Nanobody mutations against bacterial peptide deformylase

The target was bacterial peptide deformylase: MGLLEIKKYPNPILREKCSSVKEITEEIKKLIKNMFETMYANDGVGLAAPQVGIKKRVIVVDVGQMPIALVNPKILKKKRKTWSMTEGCLSLPEIAVEVKRPQEVEIEGLDKYGKKVNMKVSGFLSRSLQHEIDHLDGILIIDKVGFLKKRRLIKQLMKITS

The starting nanobody, numbered sequentially along its chain, was: QVQLVESGGGLVQAGGSLRLSCAASGYSISLFTMGWYRQAPGKERELVAGIKRYSGRTYYADSVKGRFTISRDNAKNTVYLQMNSLKPEDTAVYYCAAGLSGLSVINYWGQGTQVTVSS

In silico complex, binder last:
Amino acid sequence: MGLLEIKKYPNPILREKCSSVKEITEEIKKLIKNMFETMYANDGVGLAAPQVGIKKRVIVVDVGQMPIALVNPKILKKKRKTWSMTEGCLSLPEIAVEVKRPQEVEIEGLDKYGKKVNMKVSGFLSRSLQHEIDHLDGILIIDKVGFLKKRRLIKQLMKITS
Amino acid sequence: QVQLVESGGGLVQAGGSLRLSCAASGYSISLFTMGWYRQAPGKERELVAGIKRYSGRTYYADSVKGRFTISRDNAKNTVYLQMNSLKPEDTAVYYCAAGLSGLSVINYWGQGTQVTVSS
């Protein structure tokens, strides 16, 4: 059991594109376990590996029903209907952003044992998975707003983390 | 869609007690860290008490420590604020709040219930 350090903006790992996992090793399984523990300790609903300093395409989510870990997750389809909700991020302390996202997405990936999974998800689970997949491509919720608002949020964030 | 409805407010004498309830519909409160906020006339809304979704660990503002108790009943989908030893300074509109990722981001607010403490 190990709590991992959460990397905070502007740590450059948060902007990197993560590498695919080629094999579900014991190290990857341990990473997943530690990511869940770190997520729960911080009262979070999701965590992506770059947030804990690991450049691998691994995410964990638990929106209160069942914990889900995905390796090499990919969104296959996004339904047209969207909804807006305020999101936060453990790597962006004290920042809240209203984000419009598809209500329903179809996602594929590997589970923690390397088994292929395909899922159609909606609601909070869909939103949380989309948020964590964005992290794997260096996309943050501050990227989801217009240029001027983004500059204001970054200024705000740098004051918090300085 | 989540709705939060507060009840239990009213007029009470200083030193008295009130119990606020926040009934949630649409989703289980087990998905959220829950909090109570208050806003007095001319002041900013402030966090009074919170209860984490996973650990059940509680938080209280210094001004209410030892007097107020937050609790949740996931089976009844309800959050409570027990308010004892009330002071006129506690007079405010009290709001229930739900945050999916703790209380640093509030996803849903109730409409509020008035608490008035007379001297």

All structures and effects on binding here came from prediction, so they are presumably reasonable guesses, but none was measured.

Round 1. R53E reversed a charge in the nanobody's CDR2, where the arginine hydrogen-bonded to the backbone of target D62. Predicted binding deteriorated relative to the parent, here the starting design, which stayed in place. The variant had no reliable pose. Glutamate probably could not replace arginine as a hydrogen-bond donor, and it brought negative charge toward the target's D43 and D62.

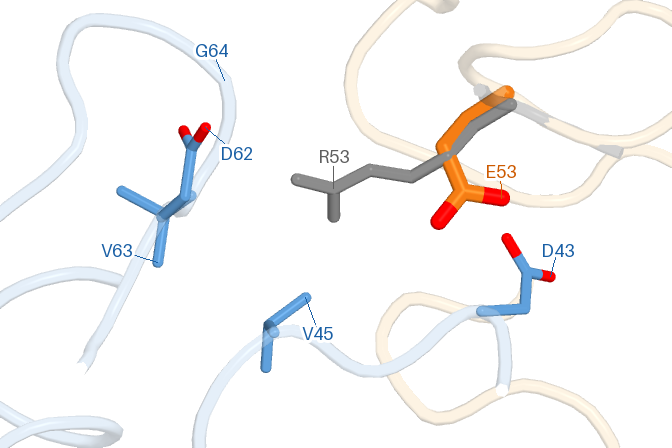
R53E overlaid on the parent's pose near target D43, V45 and D62–G64, with the old side chain gray, the new one orange and target residues blue. Each close-up shows one of several predicted models, with close polar atoms joined by dashes; the text counts only contacts that most of the models share.

Round 2. Y54L replaced a CDR2 tyrosine that lay against target Y40 and D43 and hydrogen-bonded to the G44 and D62 backbones. As modelled, this made little difference to binding, and it was not kept. Leucine retained only the Y40 contact, suggesting that nonpolar packing there mattered more than the tyrosine's hydrogen bonds.

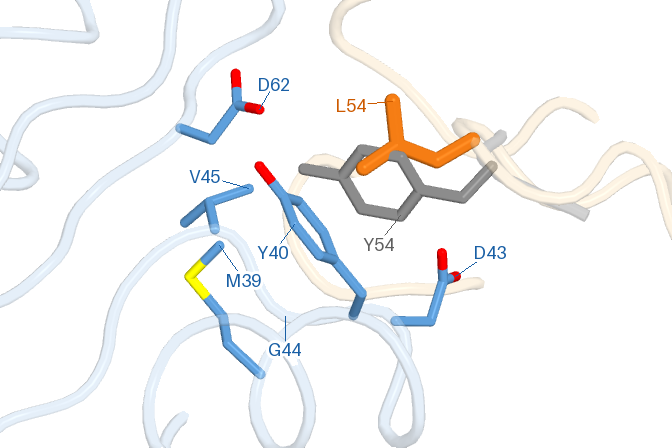
Y54L with target Y40, D43, G44 and D62.

Round 3. N107D altered a CDR3 asparagine that rested on target M85 and hydrogen-bonded to the backbone of T86, both strand residues. Predicted binding decreased, and the parent stood. No dependable pose emerged. Aspartate has nearly the same shape but lacks the amide NH2, so it likely lost a donor to the strand while placing a charge beside methionine.

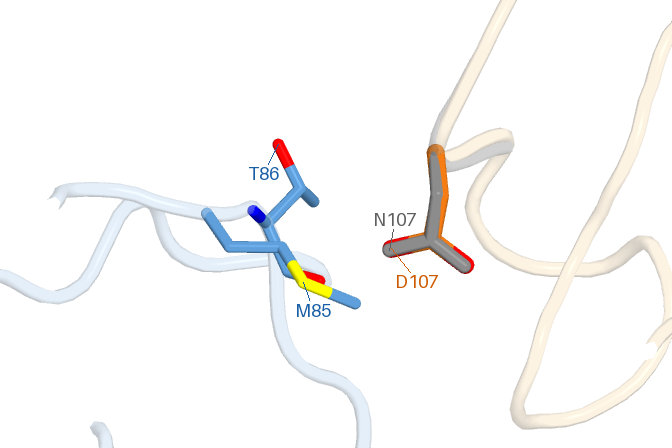
N107D overlaid on the parent's pose beside target M85 and T86.

Round 4. T33R lengthened a CDR1 residue that hydrogen-bonded to target D43. The variant was expected to bind more weakly than the parent and was dropped. Its placement was uncertain. Arginine might have paired with the aspartate, but was perhaps too long for a gap that threonine already spanned.

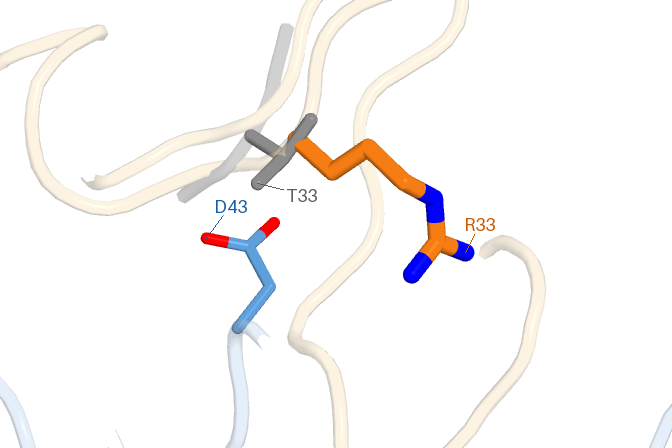
T33R beside target D43.

Round 5. V105Y put an aromatic ring in CDR3 where valine had packed against target T86, E87 and A96. The model had it binding less well, so valine stayed. The complex could not be placed with confidence; the ring was plausibly too large for this patch.

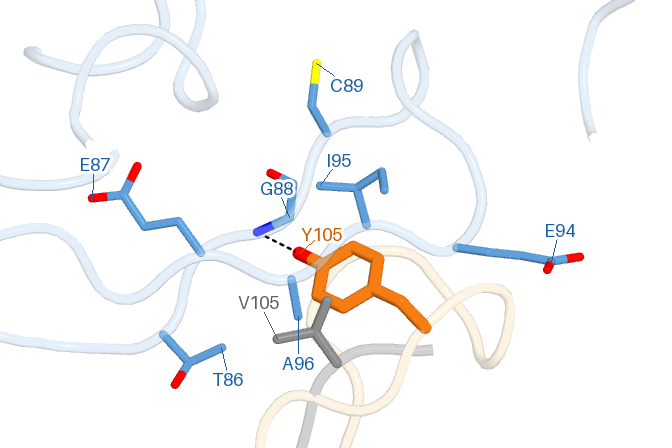
V105Y with target T86, E87, A96 and their neighbours.

Round 6. L103I changed the branching of a CDR3 leucine that had no consistent contact with the target. It seemed to disfavor the predicted complex and was discarded. There was no trustworthy pose, and contacts did not explain the loss, though branching closer to the backbone may have altered the loop's shape.

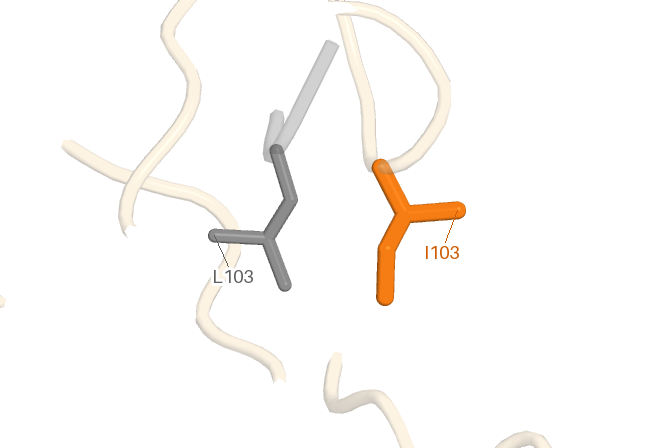
L103I, with no target residue close enough to be drawn.

Round 7. L31A trimmed a CDR1 leucine that contacted target G64 and F124. Predicted binding improved, and this variant became the parent. Alanine only grazed target V45, V63 and G64, but the neighbouring nanobody residue S30 gained a hydrogen bond to the G64 backbone. Removing bulk probably let CDR1 settle closer to that target loop.

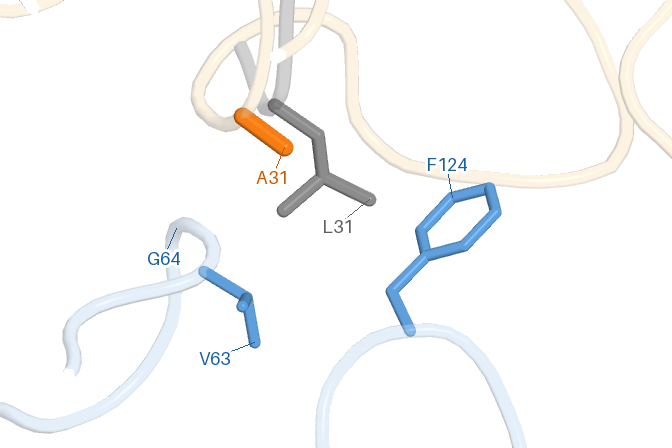
L31A with target V63, G64 and F124.

Round 8. L100M exchanged a CDR3 leucine nestled against target V45, M85 and F124. In the model it was a non-event for binding, and the parent was retained. Methionine reached the same residues, as might be expected of a similarly sized hydrophobe. Elsewhere, nanobody Y54 gained hydrogen bonds with target D43 and the D62 backbone, while nanobody R53 lost a salt bridge to D62.

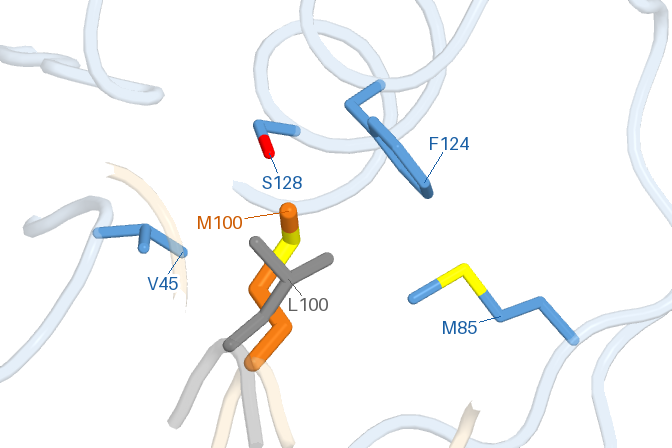
L100M among target V45, M85 and F124.

Round 9. S30N replaced the CDR1 serine bonded to the backbone of target G64. Computed binding was about unchanged, and the mutation was not adopted. Asparagine leaned on G64 without the hydrogen bond, and the salt bridge from nanobody R53 to target D62 was also lost. Neither interaction appeared indispensable.

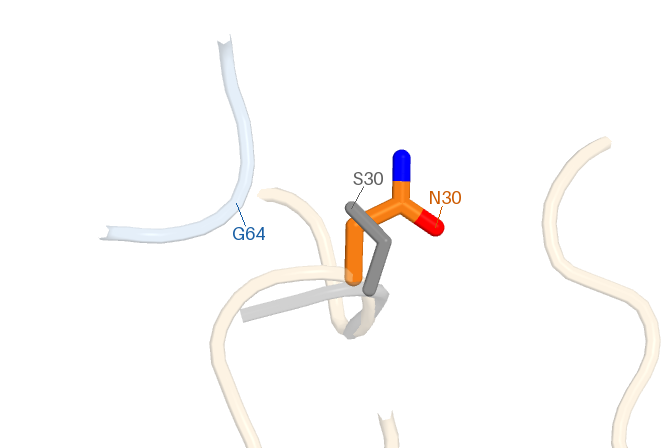
S30N beside target G64.

Round 10. K52S/L100M paired the shortening of a CDR2 lysine that lay on target D43 with methionine at the CDR3 position facing V45, M85 and F124. The double mutant was expected to bind more strongly and became the parent. Serine hardly reached D43, methionine added target V63 to its contacts, and nanobody T33 and the R53 backbone lost hydrogen bonds to D43. Since L100M alone had been neutral, the gain likely required K52S, alone or in concert with methionine. Lysine may have been too bulky there despite its complementary charge.

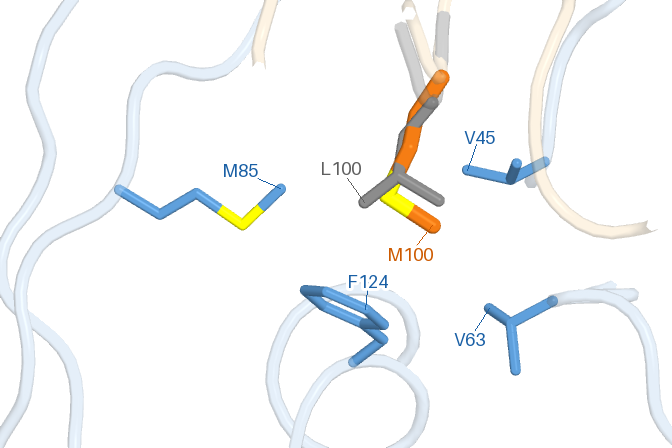
L100M in the double mutant, with target V45, V63, M85 and F124.

Round 11. S101T added a methyl group to a CDR3 serine that only brushed target D43 and G88. The model had it binding better, and it was carried forward as the parent. Threonine packed against G88, while nanobody M100 lost contact with target M85 and nanobody V105 with T86. The methyl may have seated CDR3 more snugly on the G88 loop, outweighing those losses.

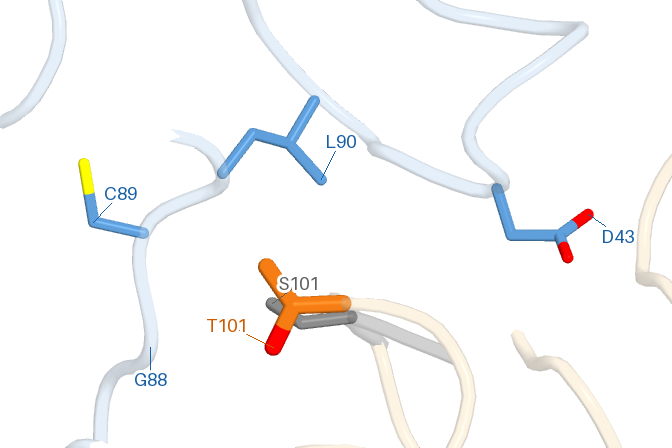
S101T with target D43 and G88–L90.

Round 12. S30H put a ring in place of the CDR1 serine, which still hydrogen-bonded to the target G64 backbone. It appeared to disfavor the modelled complex, so serine stayed. Histidine contacted G64 without that bond, and nanobody T101 picked up target L90. Asparagine had lost the same bond at no evident cost in an earlier parent, so the ring's bulk was the likelier problem.

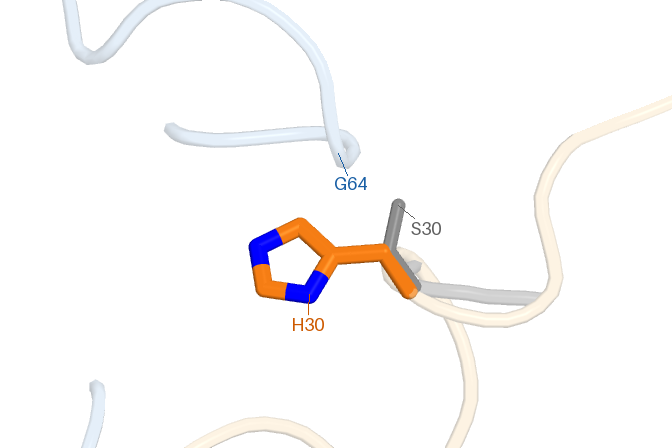
S30H beside target G64.

Round 13. F32Y added a hydroxyl to a CDR1 phenylalanine that packed against F124, on a target helix. Predicted binding deteriorated sharply, and the parent was kept. No convincing pose was found. The hydroxyl presumably crowded a tight hydrophobic contact or became buried without a partner.

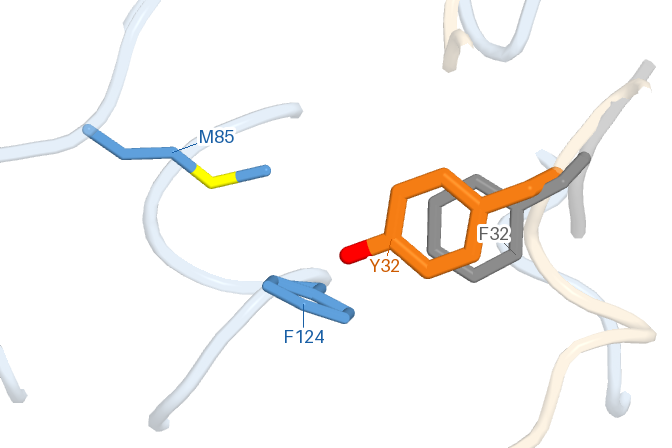
F32Y with target M85 and F124.

Round 14. S52K restored the original CDR2 lysine where serine barely reached target D43. By prediction this was a large loss for binding, and it was not kept. Lysine again lay on D43, nanobody T33 recovered its hydrogen bond to D43, and nanobody M100 regained target M85. Those restored contacts did not explain the result, but the reversal isolated position 52 and supported a preference for serine, perhaps because lysine crowded the interface or was costly to bury.

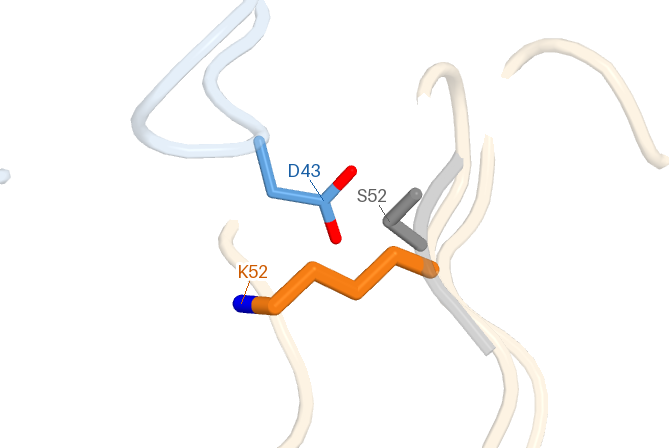
S52K beside target D43.

Round 15. V105T swapped a methyl for a hydroxyl on the CDR3 valine, which by now packed only on target A96. Computed binding fell steeply, and the parent stood. Threonine kept A96, added G88 and hydrogen-bonded to the target I95 backbone. That bond may not have repaid the cost of stripping water from the hydroxyl. Together with V105Y, this suggested a site suited to a compact, nonpolar side chain.

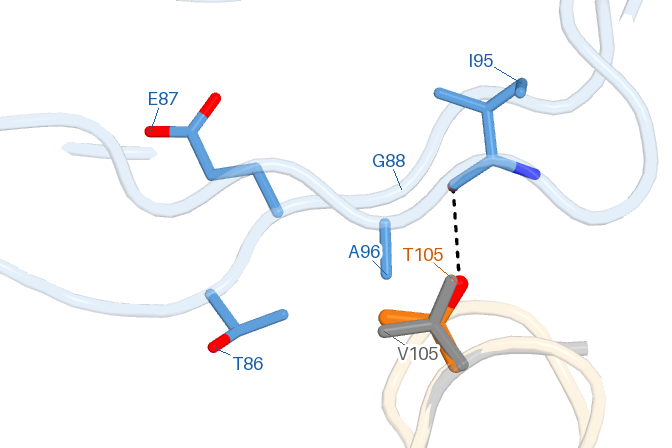
V105T with target G88, I95, A96 and their neighbours.

Round 16. A31N placed an amide in CDR1 where alanine now sat against target V63. The variant was expected to bind far more weakly than the parent and was set aside. Its pose was unreliable. Both leucine and asparagine had fared worse than alanine here, which pointed to limited room, and polarity beside the valine may have added to the cost.

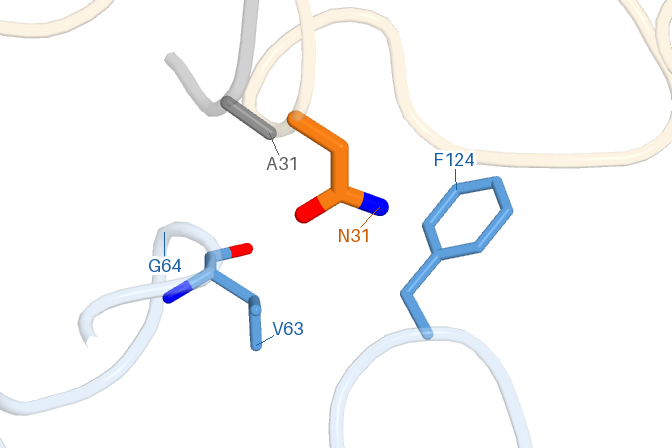
A31N with target V63, G64 and F124.

The best design came from round 11 and carried L31A/K52S/L100M/S101T. It had a confidently modelled interface and was predicted to bind far better than the start. Its sequence was: QVQLVESGGGLVQAGGSLRLSCAASGYSISAFTMGWYRQAPGKERELVAGISRYSGRTYYADSVKGRFTISRDNAKNTVYLQMNSLKPEDTAVYYCAAGMTGLSVINYWGQGTQVTVSS

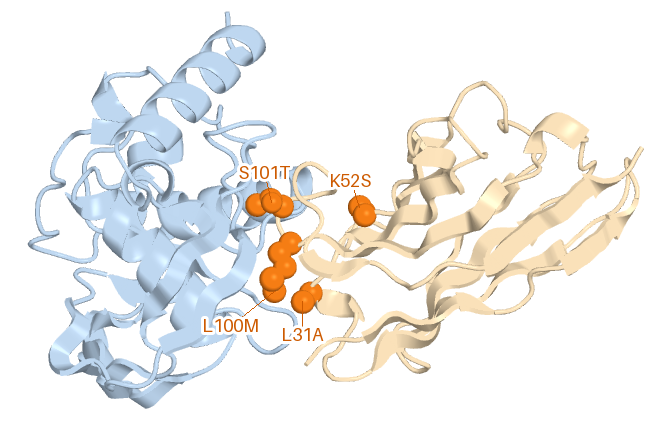
The whole final complex, with the target pale blue, the nanobody pale orange and the side chains that differ from the start as orange spheres.

The predictions favored a hydrophobic cluster around target F124, made by nanobody V2, Y27, F32, M100 and Y108. Phenylalanine was preferred to tyrosine at 32, while leucine and methionine were comparable at 100 when exchanged alone. Along the target's D43–V45 and D62–G64 loops, they favored R53 for its hydrogen bonds and salt bridge, alanine at 31 and serine at 52, with a modest polar residue at 30. Backbone bonds from nanobody G102 to target D43 and from nanobody Y27 to the V63 backbone completed that side, and either tyrosine or leucine at 54 covered target Y40. Elsewhere in CDR3, the models preferred T101 against target G88, nonpolar V105 against A96 and the neutral amide of N107 against M85 and T86, with L103 left alone.

The changes to avoid, on these predictions, were acids at 53 or 107, added bulk at 30, 31, 33, 52 or 105, and hydroxyls at 32 or 105. Close fit and well-placed nonpolar surface appeared to count for more than extra hydrogen bonds or a long basic side chain at 33 or 52 facing target D43.